# Mutating a nanobody against a Nitrospina carrier domain-containing protein

The target is a carrier domain-containing protein from Nitrospina sp.

Target sequence: MSNVEIDREKIVSELIHFFQTEFPNPGIELTRTSDLPSLFLIDSLRVLTTVIHLEQQFGISLVESDINADIFQNIESLTNFVLTKLSTT

Starting nanobody, numbered sequentially along the chain: QVQLQESGGGLVQAGGSLRLSCAASGRTLSTYAFGWFRQAPGKEREFVAAVRRNGSPIYNADSVKGRFTISRDNAKNTVSLQMNSLKPEDTAVYYCAAILVRRGTYESDVYWGQGTQVTVSS

Co-folded model of the target and the binder:
């Protein structure tokens, strides 16, 4: 597994743990493709909390245009976004 | 614990301006992000604006559309929301929130003020 693939898997694992811990939803199996808006990000406080977490955990900065349904759709889209931000930071 | 008190709400005509203020006490303001949320009758509470620990802002661009400015003054323990070009759809109870998201443990602390009513008449 390449270093990029290892970094991707670490980010995936971290995000899954974050959502399960911060926004517990017992009985829901959270996977890379689980729909975050309907299952976890059900209100704007949770979205803001997630933005703050992404910035603090990964040392990245989000702008307003980054806070959208495509990026926050699931763990996979969030992971791709984090990797993109880390490559340009 | 953090205690928050909002002020500056009231009745204003469309196109007018209001400045909301949030006084924070009980803890060091510098460790928290602060946010303004609003709740209109029959709707869920929605994010309006936040200010990071370092003072940089985040806006809900769709609802704010450049009309609002959030700022913080750590020396005075205050957070402000300058609202310009107000519209009737901005009518809501506005809540200040203090938010601490802990790295590592993933637990967050959120404290809410009691809210201040903003009413924008047409």

All structures and effects described here come from a computational model and, however plausible, remain unverified by experiment.

## Round 1: S108D

Binder S108, in CDR3, hydrogen bonded to target E22 through both backbone and side chain. With aspartate there, predicted affinity decreased sharply. Both bonds disappeared and two carboxylates ended up close together, so charge repulsion was the likely cause. Binder V101 also lost its backbone bond to target Q56. The starting design was kept.

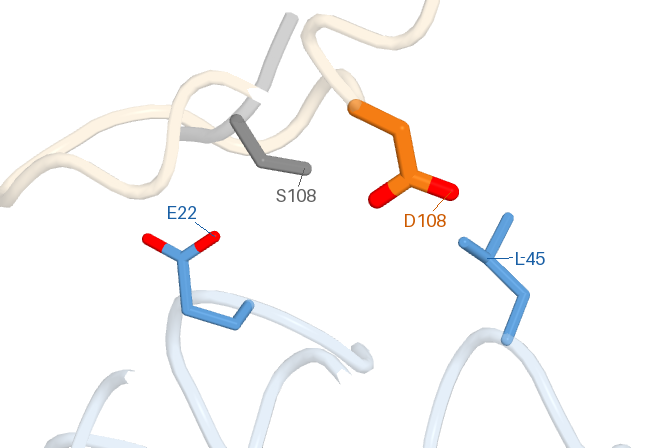
S108D near target E22 and L45, with the old binder laid onto the new pose (old side chain gray, new one orange, target residues blue). Throughout, dashed lines are the polar contacts of just the one model drawn; a bond that most other predictions lack is treated as absent in the text.

## Round 2: A50W+Y59H+I99F

In CDR2, binder A50 lay against target L48 and Y59 made a backbone hydrogen bond to E64; I99, in CDR3, touched target L45 and L48. Computed binding went down steeply, and the mutations were dropped. W50 and F99 both reached target I52, and H59 added a bond to E64, but binder V101 and R103 lost their bonds to target Q56. The two larger rings may have displaced CDR3.

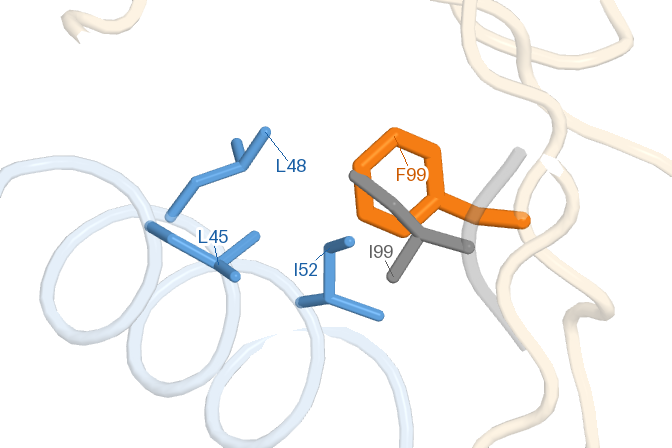
I99F with target L45, L48 and I52.

## Round 3: I58L

Binder I58, in CDR2, only grazed target L48, V51, E64 and I67. Leucine was predicted to be helpful and was carried forward. L58 settled against target V51, while binder Y59 gained packing on L48 and V51 at the expense of its backbone bond to E64. Binder A33 also met target I52. Moving the side-chain branch one carbon outward probably let CDR2 fit this hydrophobic helix face better.

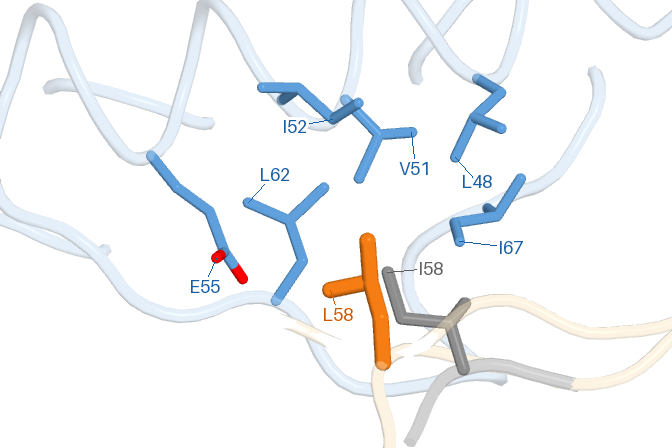
I58L among target L48, V51, I52, E55, L62 and I67.

## Round 4: R52Y+Y106R

Binder R52, in CDR2, formed a salt bridge with target E55 and a hydrogen bond to the L62 backbone. Y106, in CDR3, bonded to target E14 and lay across H17, F18, T21 and H53. Predicted affinity fell drastically, and the pair was discarded. The model could no longer place the nanobody reliably. Removing a charge pair and an aromatic contact together was plausibly too much, though their shares are unknown.

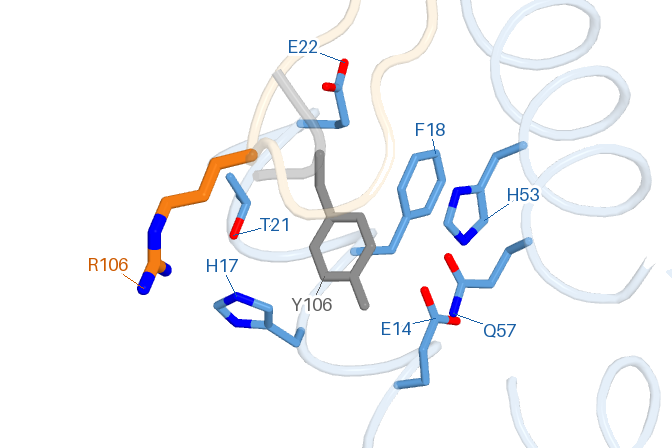
Y106R, laid onto the earlier design's pose, near target E14, H17, F18, T21 and H53.

## Round 5: R53S+Y59H

In CDR2, binder R53 just brushed target Q56, whereas Y59 covered L48, V51, E64 and I67. The combination was predicted to be very harmful and was not kept. S53 made no lasting contact, H59 retained only I67, and binder V101 lost its backbone bond to Q56. The smaller, more polar histidine probably covered the patch poorly, although R53S may have contributed.

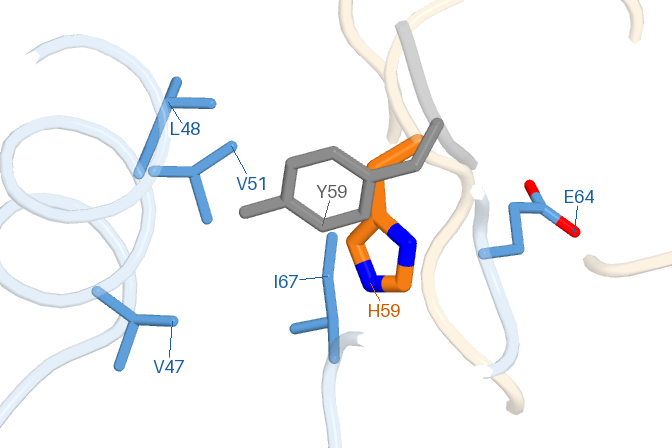
Y59H with target V47, L48, V51, E64 and I67.

## Round 6: I99V+E107R

In CDR3, binder I99 now rested on target L48 and I52, and E107 made a backbone hydrogen bond to target E22. Predicted affinity increased, making this the best design so far. V99 kept only I52, binder V101 gained packing on target T49, and R107 scarcely reached E22. Removing a negative charge near E22 may have helped, as may the smaller residue at 99; the round did not separate them.

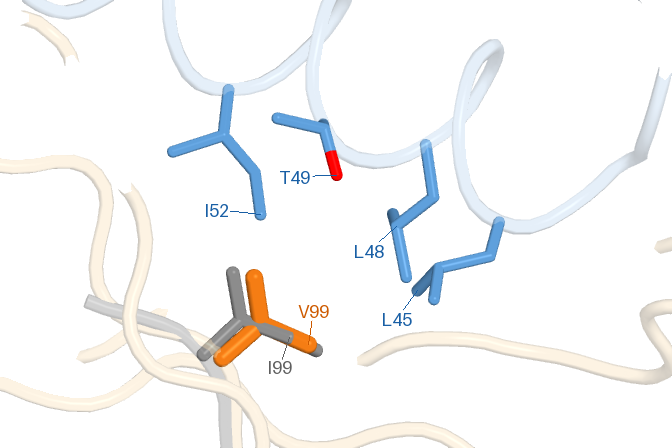
I99V with target L45, L48, T49 and I52.

## Round 7: Y106L+R107K+V110D

Within CDR3, binder Y106 touched target H17, F18 and H53, R107 skimmed E22, and V110 sat on L45. Computed binding dropped a long way, so all three were rejected. K107 made a backbone bond to E22, but L106 lost H53, and binder A50 and Y59 came away from target L48. D110 still lay against L45, and a carboxylate beside leucine was a plausible cost, as was the missing ring.

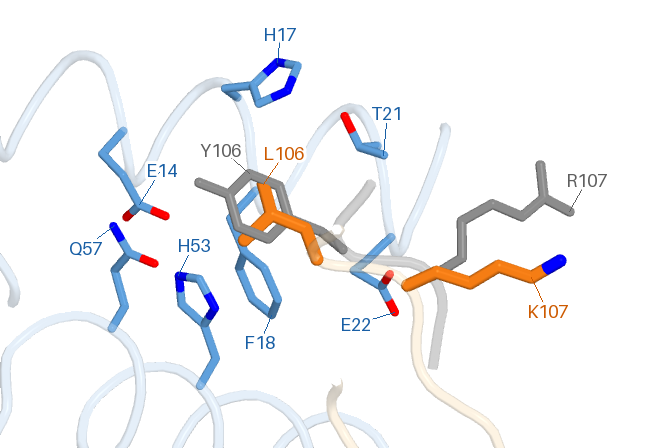
Y106L and R107K near target H17, F18, T21, E22 and H53.

## Round 8: R103P

Binder R103, in CDR3, donated a hydrogen bond to the backbone of target Q56. Proline was predicted to be harmless, but offered no gain and was not adopted. P103 had no stable contact, while binder Y106 picked up target E14 and T21. Either the arginine's bond was worth little or the extra packing made up for it.

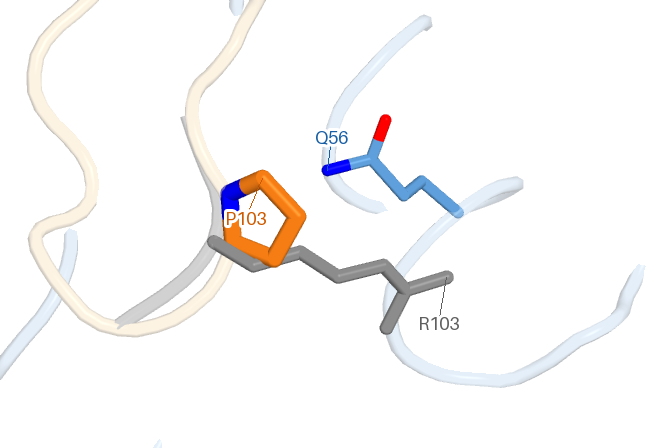
R103P beside target Q56.

## Round 9: S108L

Binder S108 still held target E22 by two hydrogen bonds. With leucine, computed binding went down, and serine stayed. L108 preserved the backbone bond and reached target T49, but could not replace the side-chain bond. Together with the larger penalty for aspartate, this suggested that E22 favors a hydrogen-bond donor here.

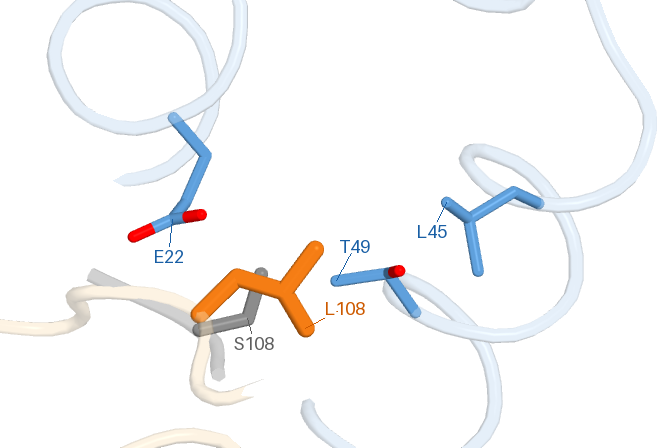
S108L with target E22, L45 and T49.

## Round 10: L100R

Binder L100, in CDR3, had no persistent contact with the target. Predicted affinity was essentially unchanged by arginine, which was not retained. R100 made no lasting contact either, the likely reason for the tolerance. Nearby, binder R107 gained a bond to the target T21 backbone and V101 lost its packing on T49.

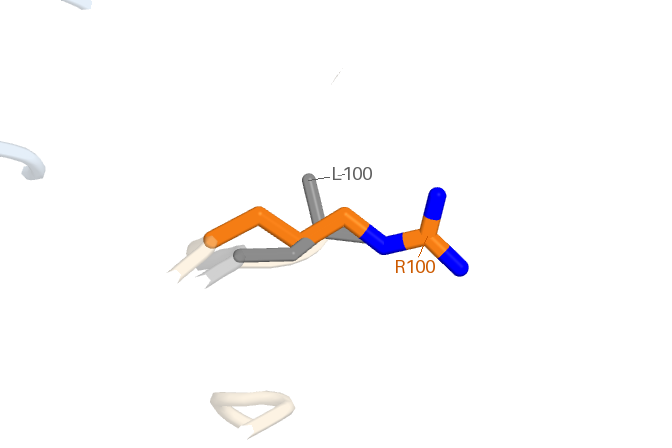
L100R, with no target residue close enough to be drawn.

## Round 11: R103P+T105S

Binder R103 bonded to the target Q56 backbone, and T105, also in CDR3, lightly touched T21. Computed binding held steady, leaving the best design so far in place. P103 again gave up the bond, S105 remained at the fringe of T21, and binder Y106 gained packing on that residue. Neither position appeared to bear much load in this design.

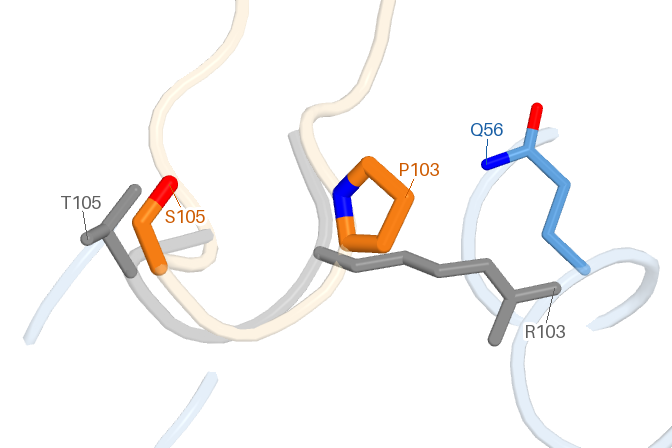
T105S and R103P, with target Q56.

## Round 12: R103Y+Y106L

Binder R103 had its bond to target Q56, and Y106 lay on H17, F18 and H53. This pair was predicted to be harmful and was set aside. Y103 leaned on target Q57, while L106 left all three of the tyrosine's partners and merely grazed T21 and E22. Since position 103 had tolerated proline, the lost ring at 106 was the likelier cause.

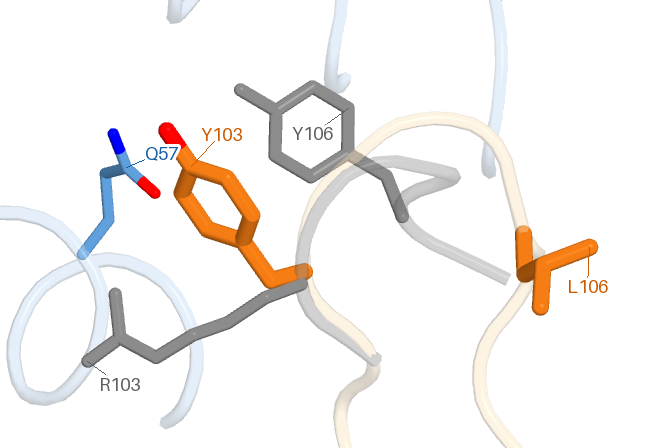
Y106L and R103Y with target Q57, the old binder laid onto the new pose.

## Round 13: L58I+Y106T

Binder L58 rested on target V51, and Y106 on H17, F18 and H53. Predicted affinity decreased, and neither mutation was kept. I58 and T106 made only glancing contacts, binder Y59 lost V51, and framework residue N60 lost a backbone bond to target E64. The return to isoleucine probably undid the fit gained in round 3, and threonine was likely too short to replace tyrosine.

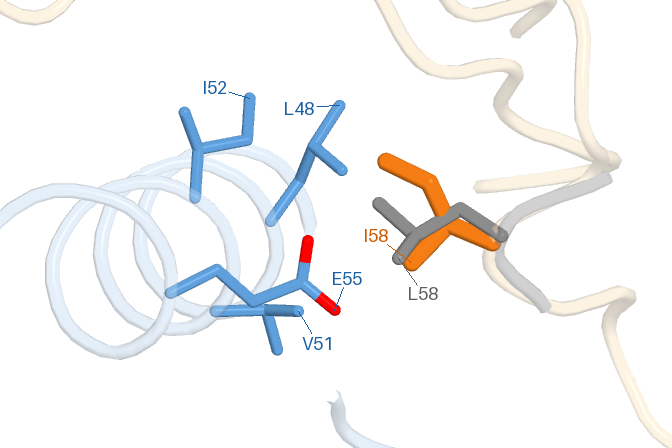
L58I with target L48, V51, I52 and E55.

## Round 14: Y59G+Y106F

Binder Y59 spanned target L48, V51, E64 and I67, while Y106 touched H17, F18 and H53. Computed binding went down heavily, and both tyrosines stayed. F106 kept those three partners and added target E14 and Q57. G59, however, hardly reached E64, and binder F47 lost target L48. Stripping the side chain from position 59 was therefore the more probable cause.

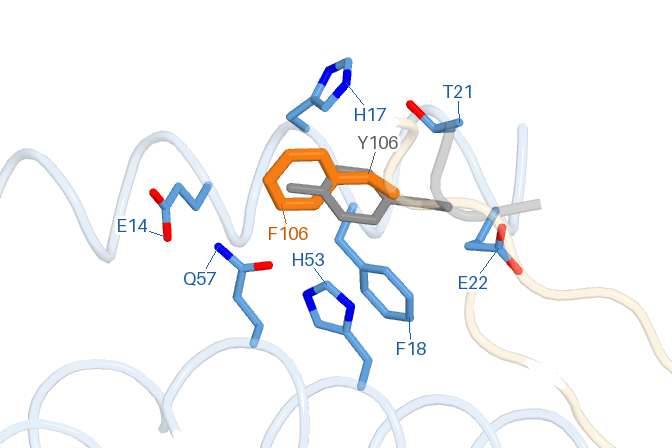
Y106F with target E14, H17, F18, H53 and Q57.

## Round 15: S56T

Binder S56, in CDR2, made no consistent contact with the target. Threonine was predicted to be neutral and was not carried forward. T56 likewise stayed clear, so its extra methyl group presumably had nothing to meet.

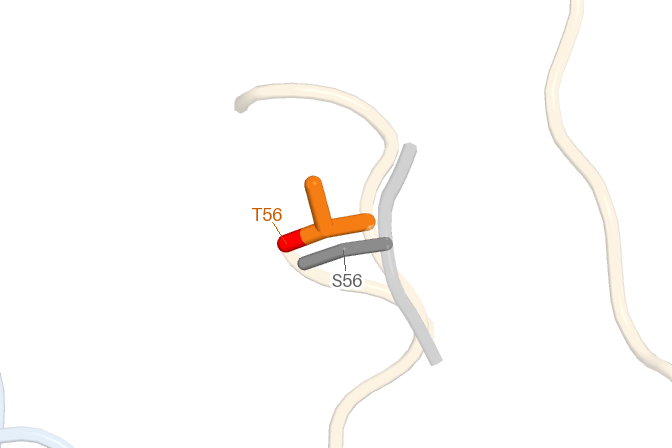
S56T, with no target residue near enough to be shown.

## Round 16: R107L

Binder R107 had only a marginal contact with target E22. Leucine lowered predicted affinity, so arginine remained. L107 actually gained a backbone hydrogen bond to E22, and the contacts thus did not explain the result. A longer-range attraction between arginine and that glutamate may have been lost.

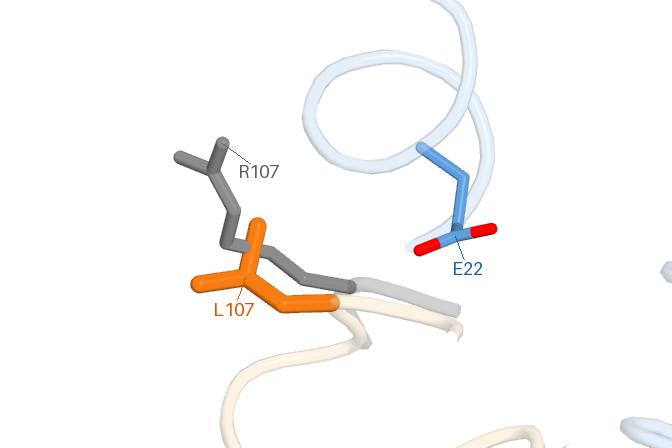
R107L beside target E22.

## Round 17: A33T+T105S+V110T

Binder A33, in CDR1, touched target I52; in CDR3, T105 brushed T21 and V110 sat on L45. Computed binding went up, and this became the best design so far. Both new threonines kept their predecessors' partners, and S105 hydrogen bonded to target H17. Binder R107 also settled onto T21 and bonded to the E22 backbone. Those additions may explain the gain, but T105S had brought none alongside R103P, so no single mutation could take the credit.

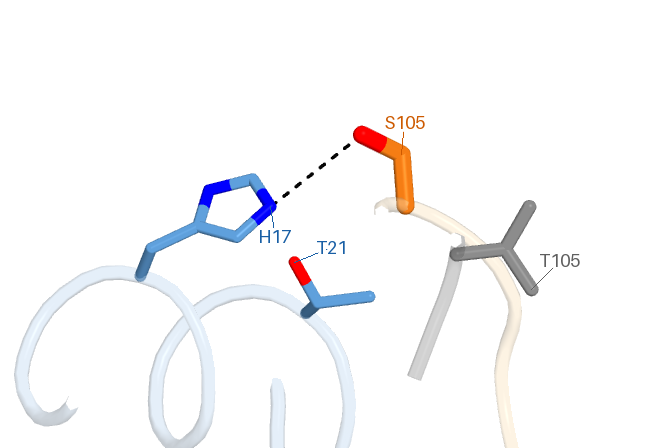
T105S with target H17 and T21.

## Round 18: T33L+R103S

Binder T33 lay against target I52, and R103 hydrogen bonded to both the Q56 backbone and Q57. The mutations were predicted to be severely harmful and were discarded. No dependable binding pose emerged. Leucine may have been too bulky against I52, given that R103 had earlier been replaceable, though the arginine's added bond to Q57 could have made it more important.

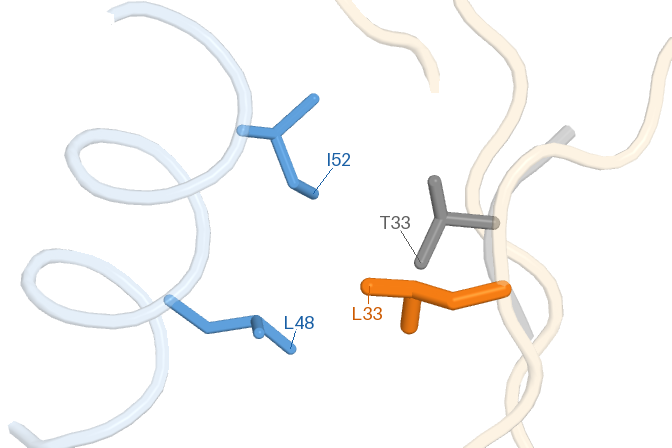
T33L near target L48 and I52.

## Round 19: Y59M+V99I+T110I

Binder Y59 covered target L48, V51, E64 and I67, V99 touched I52, and T110 touched L45. Predicted affinity went down, and the set was rejected. M59 kept only E64 and I67, while I99 added L48 and I110 stayed on L45. Binder V101 lost target T49 and Q56, and S105 lost H17. Thinner coverage at 59 and a CDR3 shifted by larger side chains were both plausible causes.

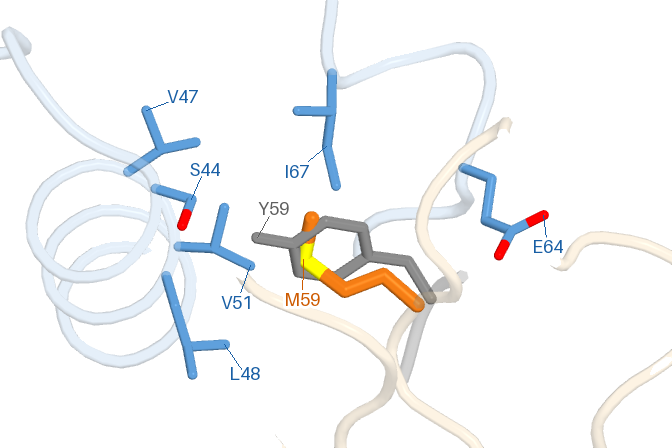
Y59M with target S44, V47, L48, V51, E64 and I67.

## What this target wants from a binder

The best design overall came from round 17. It carried A33T+I58L+I99V+T105S+E107R+V110T, and its predicted affinity was far above that of the start, with a confidently modelled interface.

Final sequence: QVQLQESGGGLVQAGGSLRLSCAASGRTLSTYTFGWFRQAPGKEREFVAAVRRNGSPLYNADSVKGRFTISRDNAKNTVSLQMNSLKPEDTAVYYCAAVLVRRGSYRSDTYWGQGTQVTVSS

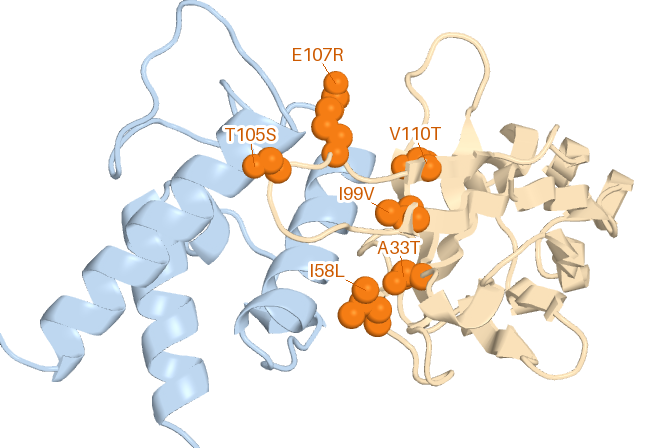
The final complex, with the target pale blue, the binder pale orange and side chains that differ from the start as orange spheres.

The predictions favored close, uncrowded packing on the target helix bearing L45, L48, V51 and I52. Binder framework residues F37 and F47 supplied aromatic cover around S44 and L48, though neither was varied. Modest side chains at binder positions 33, 50, 99, 101 and 110 filled in around them. Leucine outperformed isoleucine at 58 in the model, and tyrosine at 59 spanned target L48, V51, E64 and I67. Every variant lacking that tyrosine had lower computed binding, although each carried other mutations.

Around this core, the predictions favored complementary polar groups: binder R52 paired with target E55, and the S108 hydroxyl and R107 faced E22. The backbone bond from binder V101 to target Q56 vanished in several designs predicted to bind less well. An aromatic residue at 106 also looked worth keeping, with the caveats that it was never changed alone and that Y106 was not among the final model's firm contacts. Binder positions 56 and 100, and 103 in an earlier design, tolerated substitution.

The model argued most clearly against an acidic residue at binder position 108 and against leucine at 107 or 108. Combined mutations also warned against extra bulk at 33, 50 or 99 and a charge against target L45. Added contacts did not always raise predicted affinity, particularly when bonds elsewhere in CDR3 were lost.